# Substitutions in a minibinder against a MarR family protein

The target is a MarR family protein from Halobacteria.

Target sequence: MTNEKHEPSEHEERVLEVLKEGRTSADQPWGYTTPSRVAERFNLPRQRVNEAINRLTAAGWIKQVEENDTLIRGLYIFVDDPREN

Starting minibinder: SSEERIAEFVEVIVRDVRRMRRDGVDDEKIILRIIAQIRRSIEEHGVDESTIIKIIREVYERLGFSDDMYERIKKLVIYLWKDLKYEKEEEMQ

Here is the predicted structure of the unmutated complex.
Amino acid sequence: MTNEKHEPSEHEERVLEVLKEGRTSADQPWGYTTPSRVAERFNLPRQRVNEAINRLTAAGWIKQVEENDTLIRGLYIFVDDPREN
Amino acid sequence: SSEERIAEFVEVIVRDVRRMRRDGVDDEKIILRIIAQIRRSIEEHGVDESTIIKIIREVYERLGFSDDMYERIKKLVIYLWKDLKYEKEEEMQ
């Protein structure tokens, strides 16, 4: 479920920016990203990026990737940005 | 030795991927399996960055992936390794 009323912070917008670059980016194969990639891309503190990812995940706008029903911790993919509908 | 452990780990990954290919599993799922296996090894054995790169190189050379695919996977796995290091340092505090 996507929380359509969620209002992203500035750091959450940066996480979304990285993920929306999509599968064609050489630095983001298959549309996946990690907290370290976001932090390095925008020179952001890792703690701030982790908090932003946690809020976006809780809102359902991004999710952790799974392999064989097991979460790959640290790997995220874009789900939806309901503001764009 | 550490070289023998790396070789054994590479063999496990290569066998898994060859089996998945025979079963018709698509490439993206195969890549996720490789990433998951390497991440698990980092968590369990604490391998350093140079060892991770060696494992990835051996796996992709033996499986015949393109240089572009190798570079993309290497970058993603190195970021995951950095994330796991950060998490472990936070747990120690």
């Amino acid at each position: 479920m996507t929380n359509e009323k969620h209002e992203p912070s500035e750091h959450e917008e940066r996480v979304l920016e990285v993920l929306k670059e999509g599968r064609t980016s050489a630095d983001q194969p298959w549309g996946y990203t990690t907290p370290s990639r976001v932090a390095e891309r925008f020179n952001l503190p890792r703690q701030r990026v982790n908090e932003a990812i946690n809020r976006l995940t809780a809102a359902g706008w991004i999710k952790q990737v799974e392999e064989n029903d097991t979460l790959i911790r640290g790997l995220y993919i874009f789900v939806d940005d309901p503001r764009e509908n | 030795s550490s070289e023998e452990r790396i070789a054994e780990f590479v063999e496990v990954i290569v066998r898994d991927v060859r089996r998945m290919r025979r079963d018709g599993v698509d490439d993206e799922k195969i890549i996720l399996r490789i990433i998951a296996q390497i991440r698990r090894s980092i968590e369990e054995h604490g391998v350093d960055e140079s060892t991770i790169i060696k494992i990835i190189r051996e796996v992709y050379e033996r499986l015949g992936f393109s240089d572009d695919m190798y570079e993309r996977i290497k970058k993603l796995v190195i970021y995951l390794w950095k994330d796991l290091k950060y998490e472990k340092e936070e747990e120690m505090q």

All structures and binding effects described here are computed predictions, not measurements.

## Trial 1: E43D + Y79H

E43D + Y79H scores about level with the starting design, which remains the current lead. In the binder's fourth helix, Tyr79 lies against target Thr34, Ser36 and Arg37 and hydrogen-bonds to target Glu40. His79 keeps the first three neighbours and bonds to Ser36 instead, while binder Asp83 loses a hydrogen bond to that serine. In the second helix, Glu43 only grazes target Arg73, and Asp43 has no lasting contact. The changes may roughly cancel.

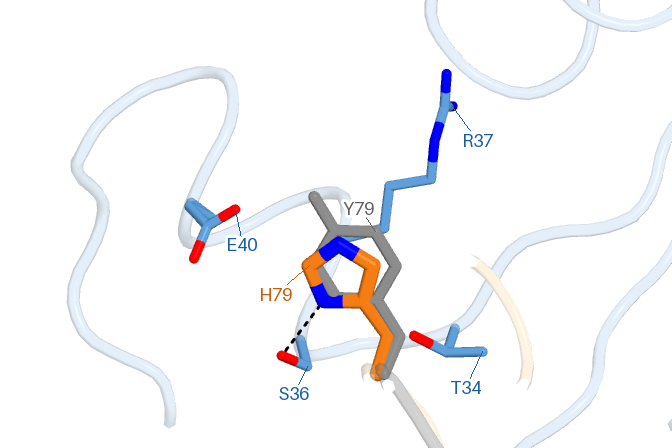
Y79H beside target Thr34, Ser36, Arg37 and Glu40, with the old side chain gray, the new one orange and target residues blue. In every panel, a dashed line is a polar contact in that particular model; some don't hold up in repeat predictions, and the text doesn't count them.

## Trial 2: L32W + A36Y

L32W + A36Y is predicted to impair binding severely. In the current lead, Leu32 of the binder's second helix rests against target Tyr32, Val65 and Glu67, and Ala36, a turn along, meets target Glu67 and Ile72. The variant cannot be placed reliably on the target. Two large rings may overfill this space, though neither can be blamed individually.

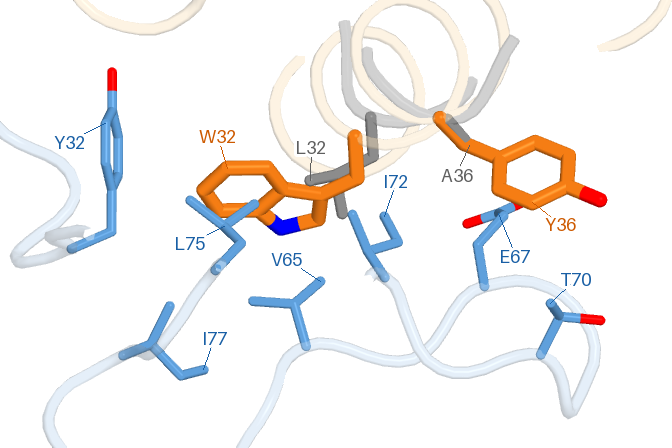
L32W + A36Y with target Tyr32, Val65, Glu67, Ile72 and Leu75.

## Trial 3: I73V

With I73V the score hardly moves, and the current lead stays. Ile73, in the binder's fourth helix, leans on target Trp30, which the shorter valine only brushes. That hydrophobic contact seems to contribute little.

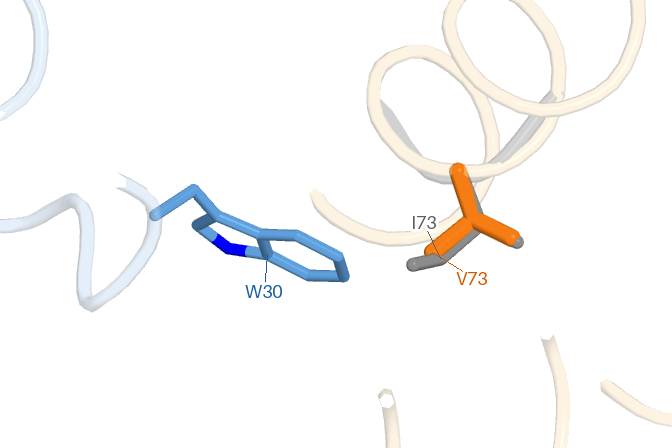
I73V near target Trp30.

## Trial 4: L32S

L32S scores far below the current lead. Leucine's contacts with target Tyr32, Val65 and Glu67 give way to a complex too uncertain to interpret. A small, polar serine probably leaves this largely hydrophobic patch unfilled, which suggests that binder Leu32 is an anchor.

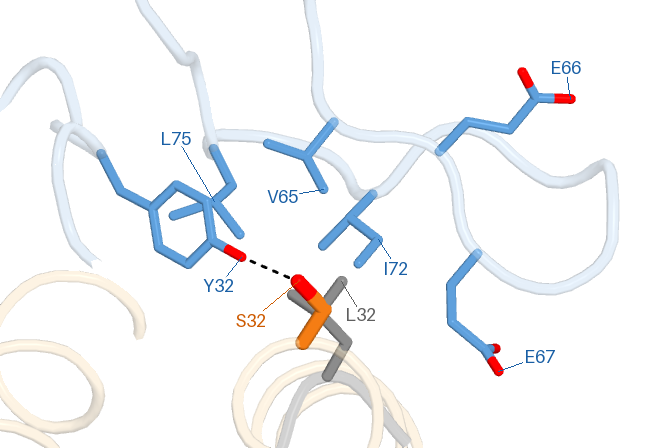
L32S among target Tyr32, Val65, Glu67, Ile72 and Leu75.

## Trial 5: L76M + E87Y

The pair L76M + E87Y is inferior by the score. Both sit in the binder's fourth helix. Leu76 touches target Pro29, Tyr32 and Leu75, and methionine loses the proline. Tyr87 lies against target Arg73 and Gly74 but cannot keep Glu87's salt bridge to that arginine, which binder Glu91 takes up. Either the lost packing or the rearranged charges could be responsible.

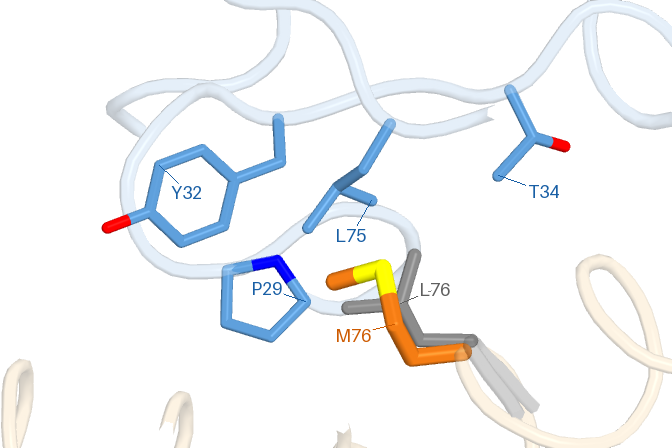
L76M with target Pro29, Tyr32, Thr34 and Leu75.

## Trial 6: E28P + R39K

E28P + R39K, both in the binder's second helix, is predicted to impair binding. Glu28 forms a salt bridge with target Arg23 and a hydrogen bond with target Tyr32; proline keeps neither. Lys39 preserves Arg39's hydrogen bond to the backbone of target Arg73 and now rests against target Ile72. Position 28 looks the likelier source of the loss, but the two are not tested apart.

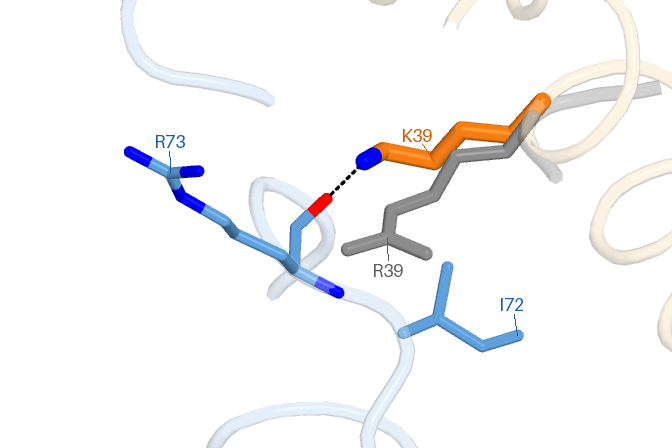
R39K beside target Ile72 and Arg73.

## Trial 7: Y79E

Y79E is predicted to improve binding and becomes the current lead. Glutamate gives up the tyrosine's hydrogen bond to target Glu40 but stays against target Thr34, Ser36 and Arg37. It adds hydrogen bonds to Thr34 and, through a backbone contact, to Ser36, plus a salt bridge with Arg37. An acid plausibly suits this cluster of hydrogen-bond donors and positive charge.

Elsewhere, binder Arg72 gains a hydrogen bond to the backbone of target Ala26, while binder Ile73 and Leu76 lose touch with target Trp30 and Tyr32, respectively.

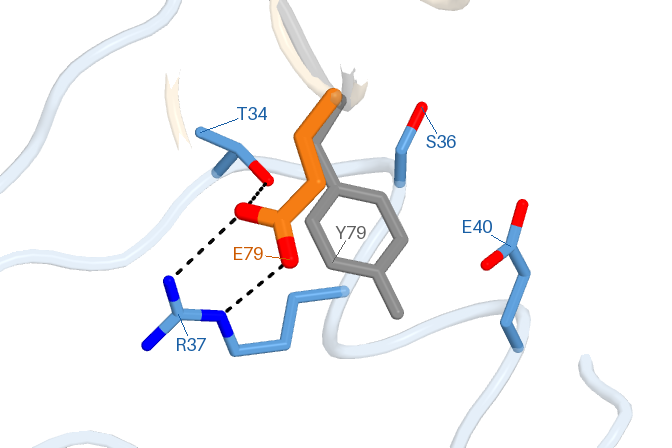
Y79E with target Thr34, Ser36, Arg37 and Glu40.

## Trial 8: R72H + E79D

R72H + E79D scores below the current lead. Arg72, in the binder's fourth helix, runs along the target loop from Ala26 to Pro29, bonding to the Ala26 backbone and pairing with Asp27. Histidine exchanges all this for contact with target Trp30. Asp79 keeps the salt bridge to target Arg37, but loses the hydrogen bonds to target Thr34 and Ser36 and sits near the like charge of target Glu40. Both side chains may be too short for their former partners.

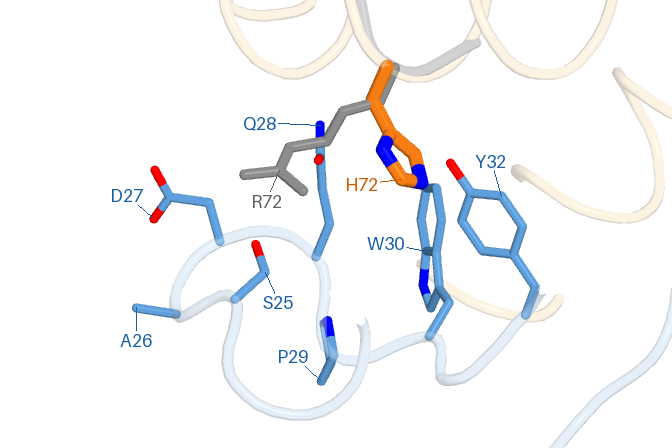
R72H beside target Ala26, Asp27, Gln28, Pro29 and Trp30.

## Trial 9: I35A

By the score, I35A is inferior to the current lead. Neither residue at this position in the binder's second helix makes a lasting target contact, so the effect appears indirect. Binder Leu32 loses target Val65 and Glu67, and binder Ala36 also loses Glu67, although binder Leu76 gains target Tyr32 and Leu75. Ile35 may help hold its helix in position.

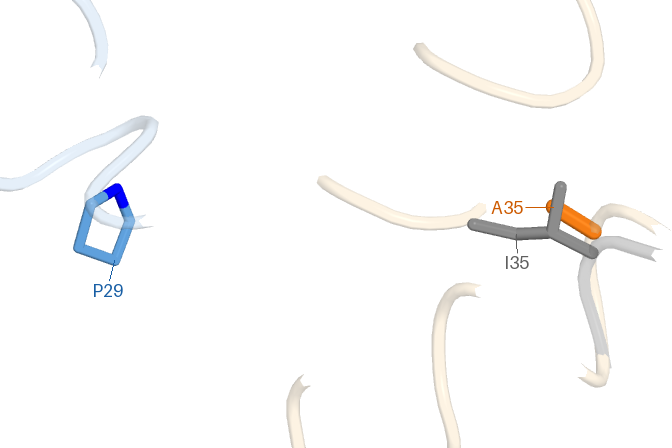
I35A with target Pro29.

## Trial 10: L32Y

The prediction for L32Y is impaired binding. The binder's new tyrosine keeps target Val65 and reaches target Leu75, but gives up target Tyr32 and Glu67. Binder Leu76 picks up the contact with target Tyr32, apparently without making up the loss. A flat ring seems to fit here less well than branched leucine.

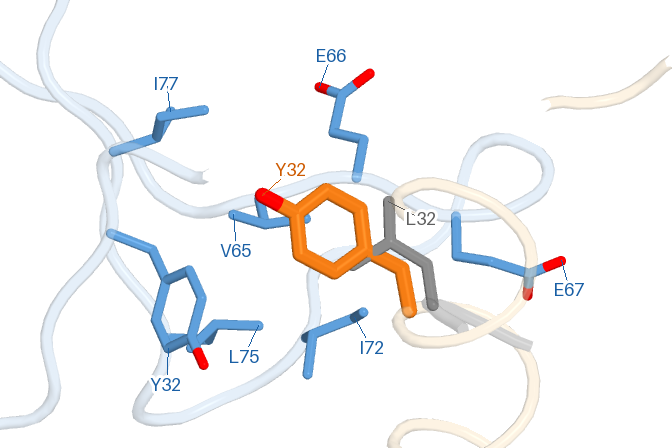
L32Y among target Tyr32, Val65, Glu67 and Leu75.

## Trial 11: D83Q

D83Q is far inferior by the score. Asp83, in the binder's fourth helix, sits against target Pro35 and Ser36, hydrogen-bonds to the serine's backbone and side chain, and forms a salt bridge with target Arg46. Glutamine keeps the hydrogen bonds but not the salt bridge. It also moves against target Thr34, while binder Glu79 loses its bonds to Thr34 and Ser36. The longer side chain may be displacing its neighbour.

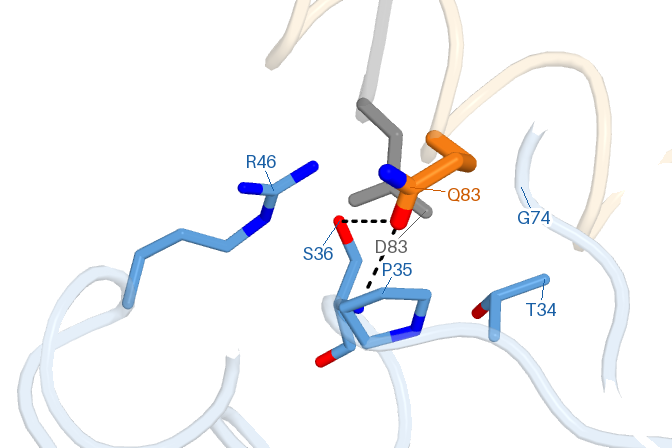
D83Q with target Thr34, Pro35, Ser36 and Arg46.

## Trial 12: D68W + D83Q

D68W + D83Q lands far below the current lead in score. Binder Asp68, in the fourth helix, has no regular partner, whereas tryptophan reaches target Trp30. Binder Gln83 again lacks the salt bridge to target Arg46, and binder Glu79 again loses its bonds to target Thr34 and Ser36. The added aromatic contact does not offset a substitution that scores poorly alone.

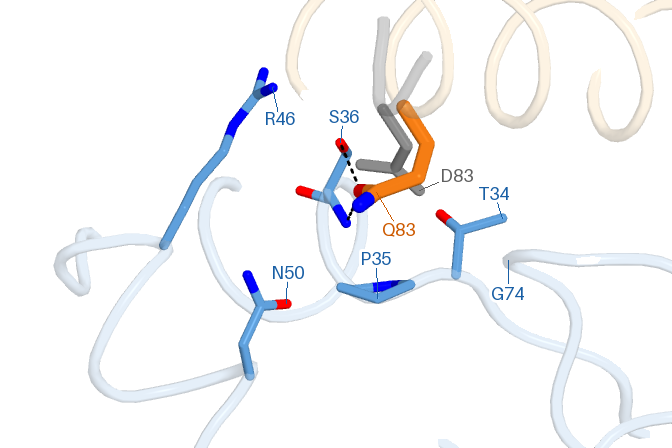
D83Q with target Thr34, Pro35, Ser36, Arg46 and Asn50.

## Trial 13: L32M

L32M is predicted to impair binding. Methionine keeps target Tyr32 but trades target Val65 and Glu67 for Ile72 and Leu75. Since it is hydrophobic and close to leucine in size, shape probably matters at binder position 32 as well.

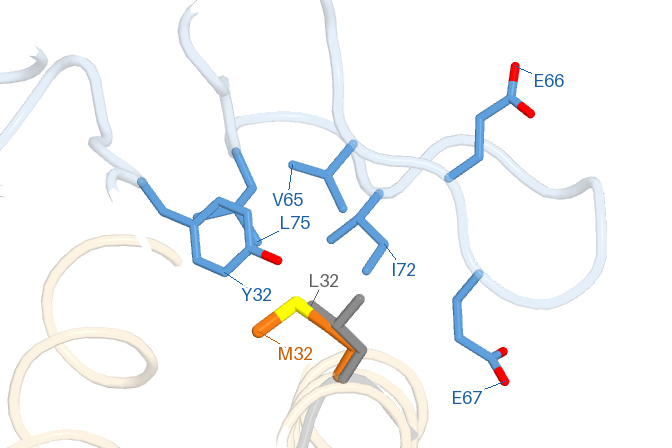
L32M among target Tyr32, Val65, Glu67, Ile72 and Leu75.

## Trial 14: R39L + D83N

For R39L + D83N the score is essentially unchanged, so the current lead stands. Binder Leu39 only skims target Ile72 and Arg73, losing arginine's backbone hydrogen bond but also its like-charge encounter with Arg73. Binder Leu84 and Glu87 now lie against that arginine. Binder Asn83 stays on target Pro35, loses the bonds to target Ser36, and holds target Arg46 by a hydrogen bond instead of a salt bridge.

Asparagine matches aspartate in length, so size may matter more than charge at position 83. R39L could, however, be masking a cost.

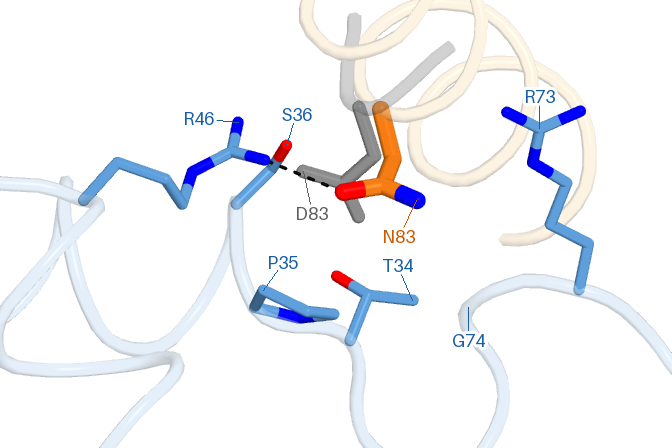
D83N with target Pro35, Ser36, Arg46 and Arg73.

## Trial 15: I31F + K82D

I31F + K82D scores above the current lead and replaces it. In the binder's second helix, Ile31 touches only target Trp30, while phenylalanine also reaches target Tyr32. In the fourth helix, Asp82 gives up Lys82's salt bridge with target Glu40 and sits at the edge of target Ser36 and Arg46. Binder Arg39 and Leu76 also gain contact with target Ile72 and Leu75, respectively.

Broader aromatic packing is an appealing explanation, but an acid near Arg46 could help too, and neither substitution is isolated.

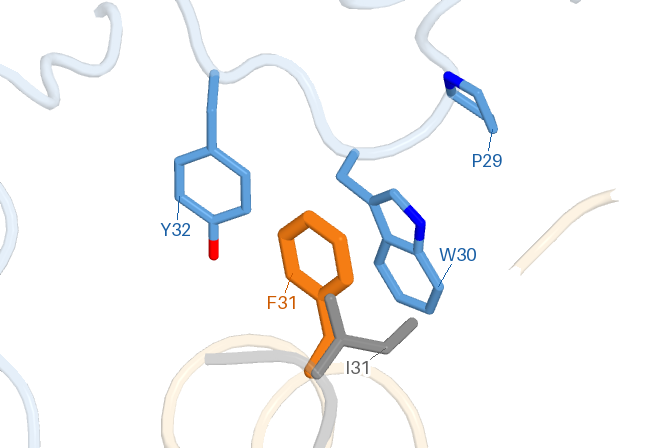
I31F beside target Pro29, Trp30 and Tyr32.

## Trial 16: L32F + E79D

A large impairment of binding is predicted for L32F + E79D. Binder Phe32 touches target Val65, Leu75 and Ile77 but leaves target Tyr32 and Glu67, much as tyrosine does in trial 10. Binder Asp79 retains the salt bridge with target Arg37 and the backbone bond involving Ser36, yet loses the hydrogen bond to target Thr34 and again lies near target Glu40. Both may contribute.

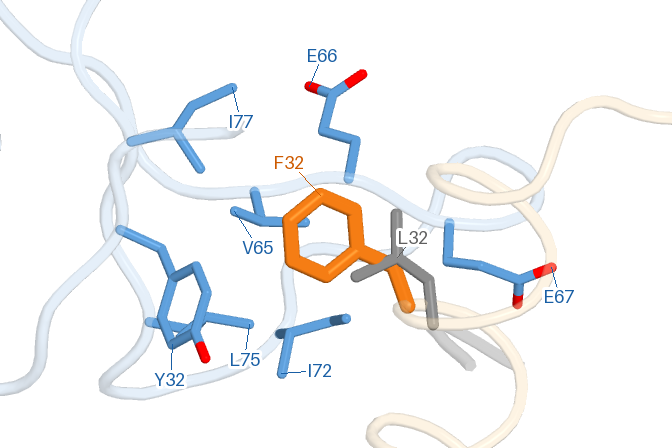
L32F among target Tyr32, Val65, Glu67, Leu75 and Ile77.

## Trial 17: E43F

E43F is superior by the score and becomes the current lead. Binder Glu43 forms a salt bridge with target Arg73 in the preceding lead, while Phe43 has no persistent target contact, so its own contacts do not explain the gain. A turn away, however, binder Arg40 gains a salt bridge with target Glu67 and hydrogen bonds to the backbone of Glu67 and Thr70. Removing the nearby acid may free this arginine to engage the target loop.

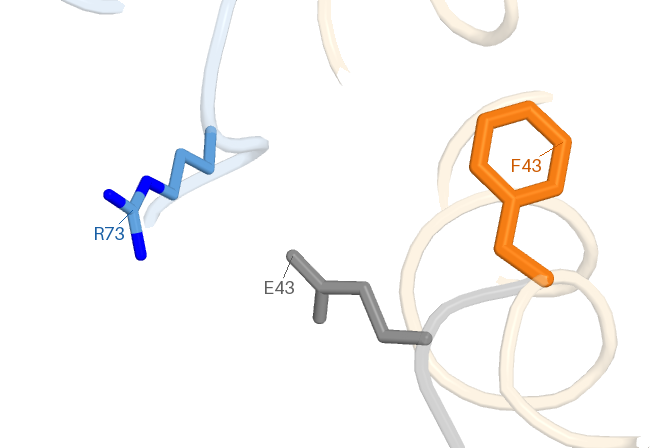
E43F near target Arg73.

## Trial 18: R72K

R72K scores on a par with the current lead and is not kept. Binder Lys72 retains the hydrogen bond to the backbone of target Ala26 and the contact with target Pro29, losing only the packing against Ala26. Binder Glu79 comes near the like charge of target Glu40, with no evident cost. Either long, basic side chain seems to serve.

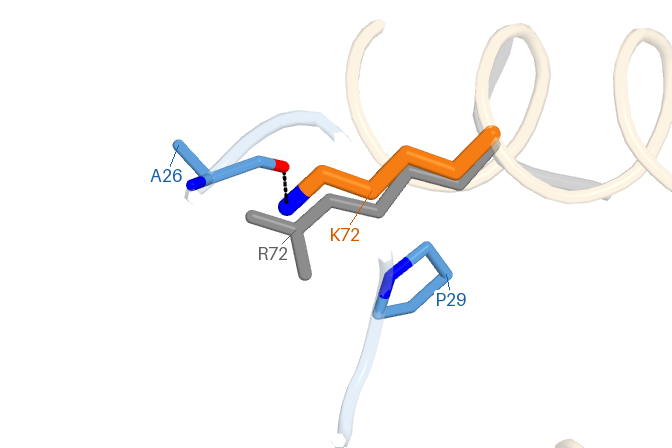
R72K beside target Ala26 and Pro29.

## The resulting design

The best design carries I31F + E43F + Y79E + K82D. It scores far above the starting design, and its interface is predicted with confidence.

Final sequence: SSEERIAEFVEVIVRDVRRMRRDGVDDEKIFLRIIAQIRRSIFEHGVDESTIIKIIREVYERLGFSDDMYERIKKLVIELWDDLKYEKEEEMQ

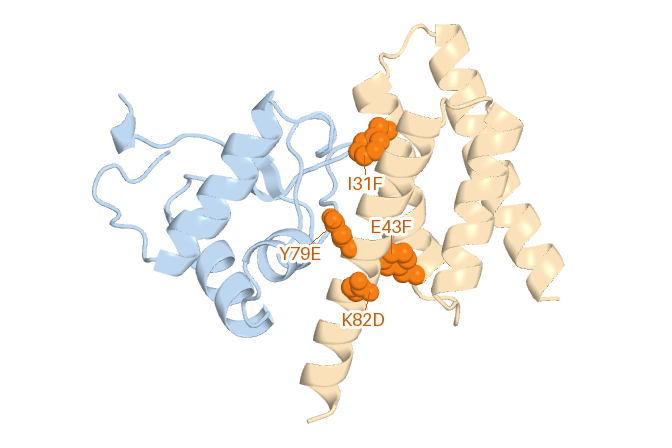
The final complex, with the target pale blue, the binder pale orange and side chains that differ from the start as orange spheres.

## What the predictions favor for this target

The binder's second and fourth helices carry the interface. On the second, the predictions favor leucine at 32, against target Tyr32, Val65 and Glu67; serine, tyrosine and methionine each score lower. Phenylalanine at 31 suits target Trp30 and Tyr32, though its gain comes paired with Asp82. They also favor keeping Ile35 as indirect support, and Phe43 over glutamate, with binder Arg40 engaging the target loop around Glu67.

On the fourth helix, they favor glutamate at 79 for target Thr34, Ser36 and Arg37, and a short polar residue at 83, with aspartate best supported, for target Ser36 and Arg46. Arginine or lysine at 72 reaches the target's Ala26 backbone.

The substitutions to avoid are those that displace binder Leu32 or lengthen position 83 to glutamine. Aspartate at 79, proline at 28 and tyrosine at 36 also warrant caution, although each appears only within a lower-scoring pair.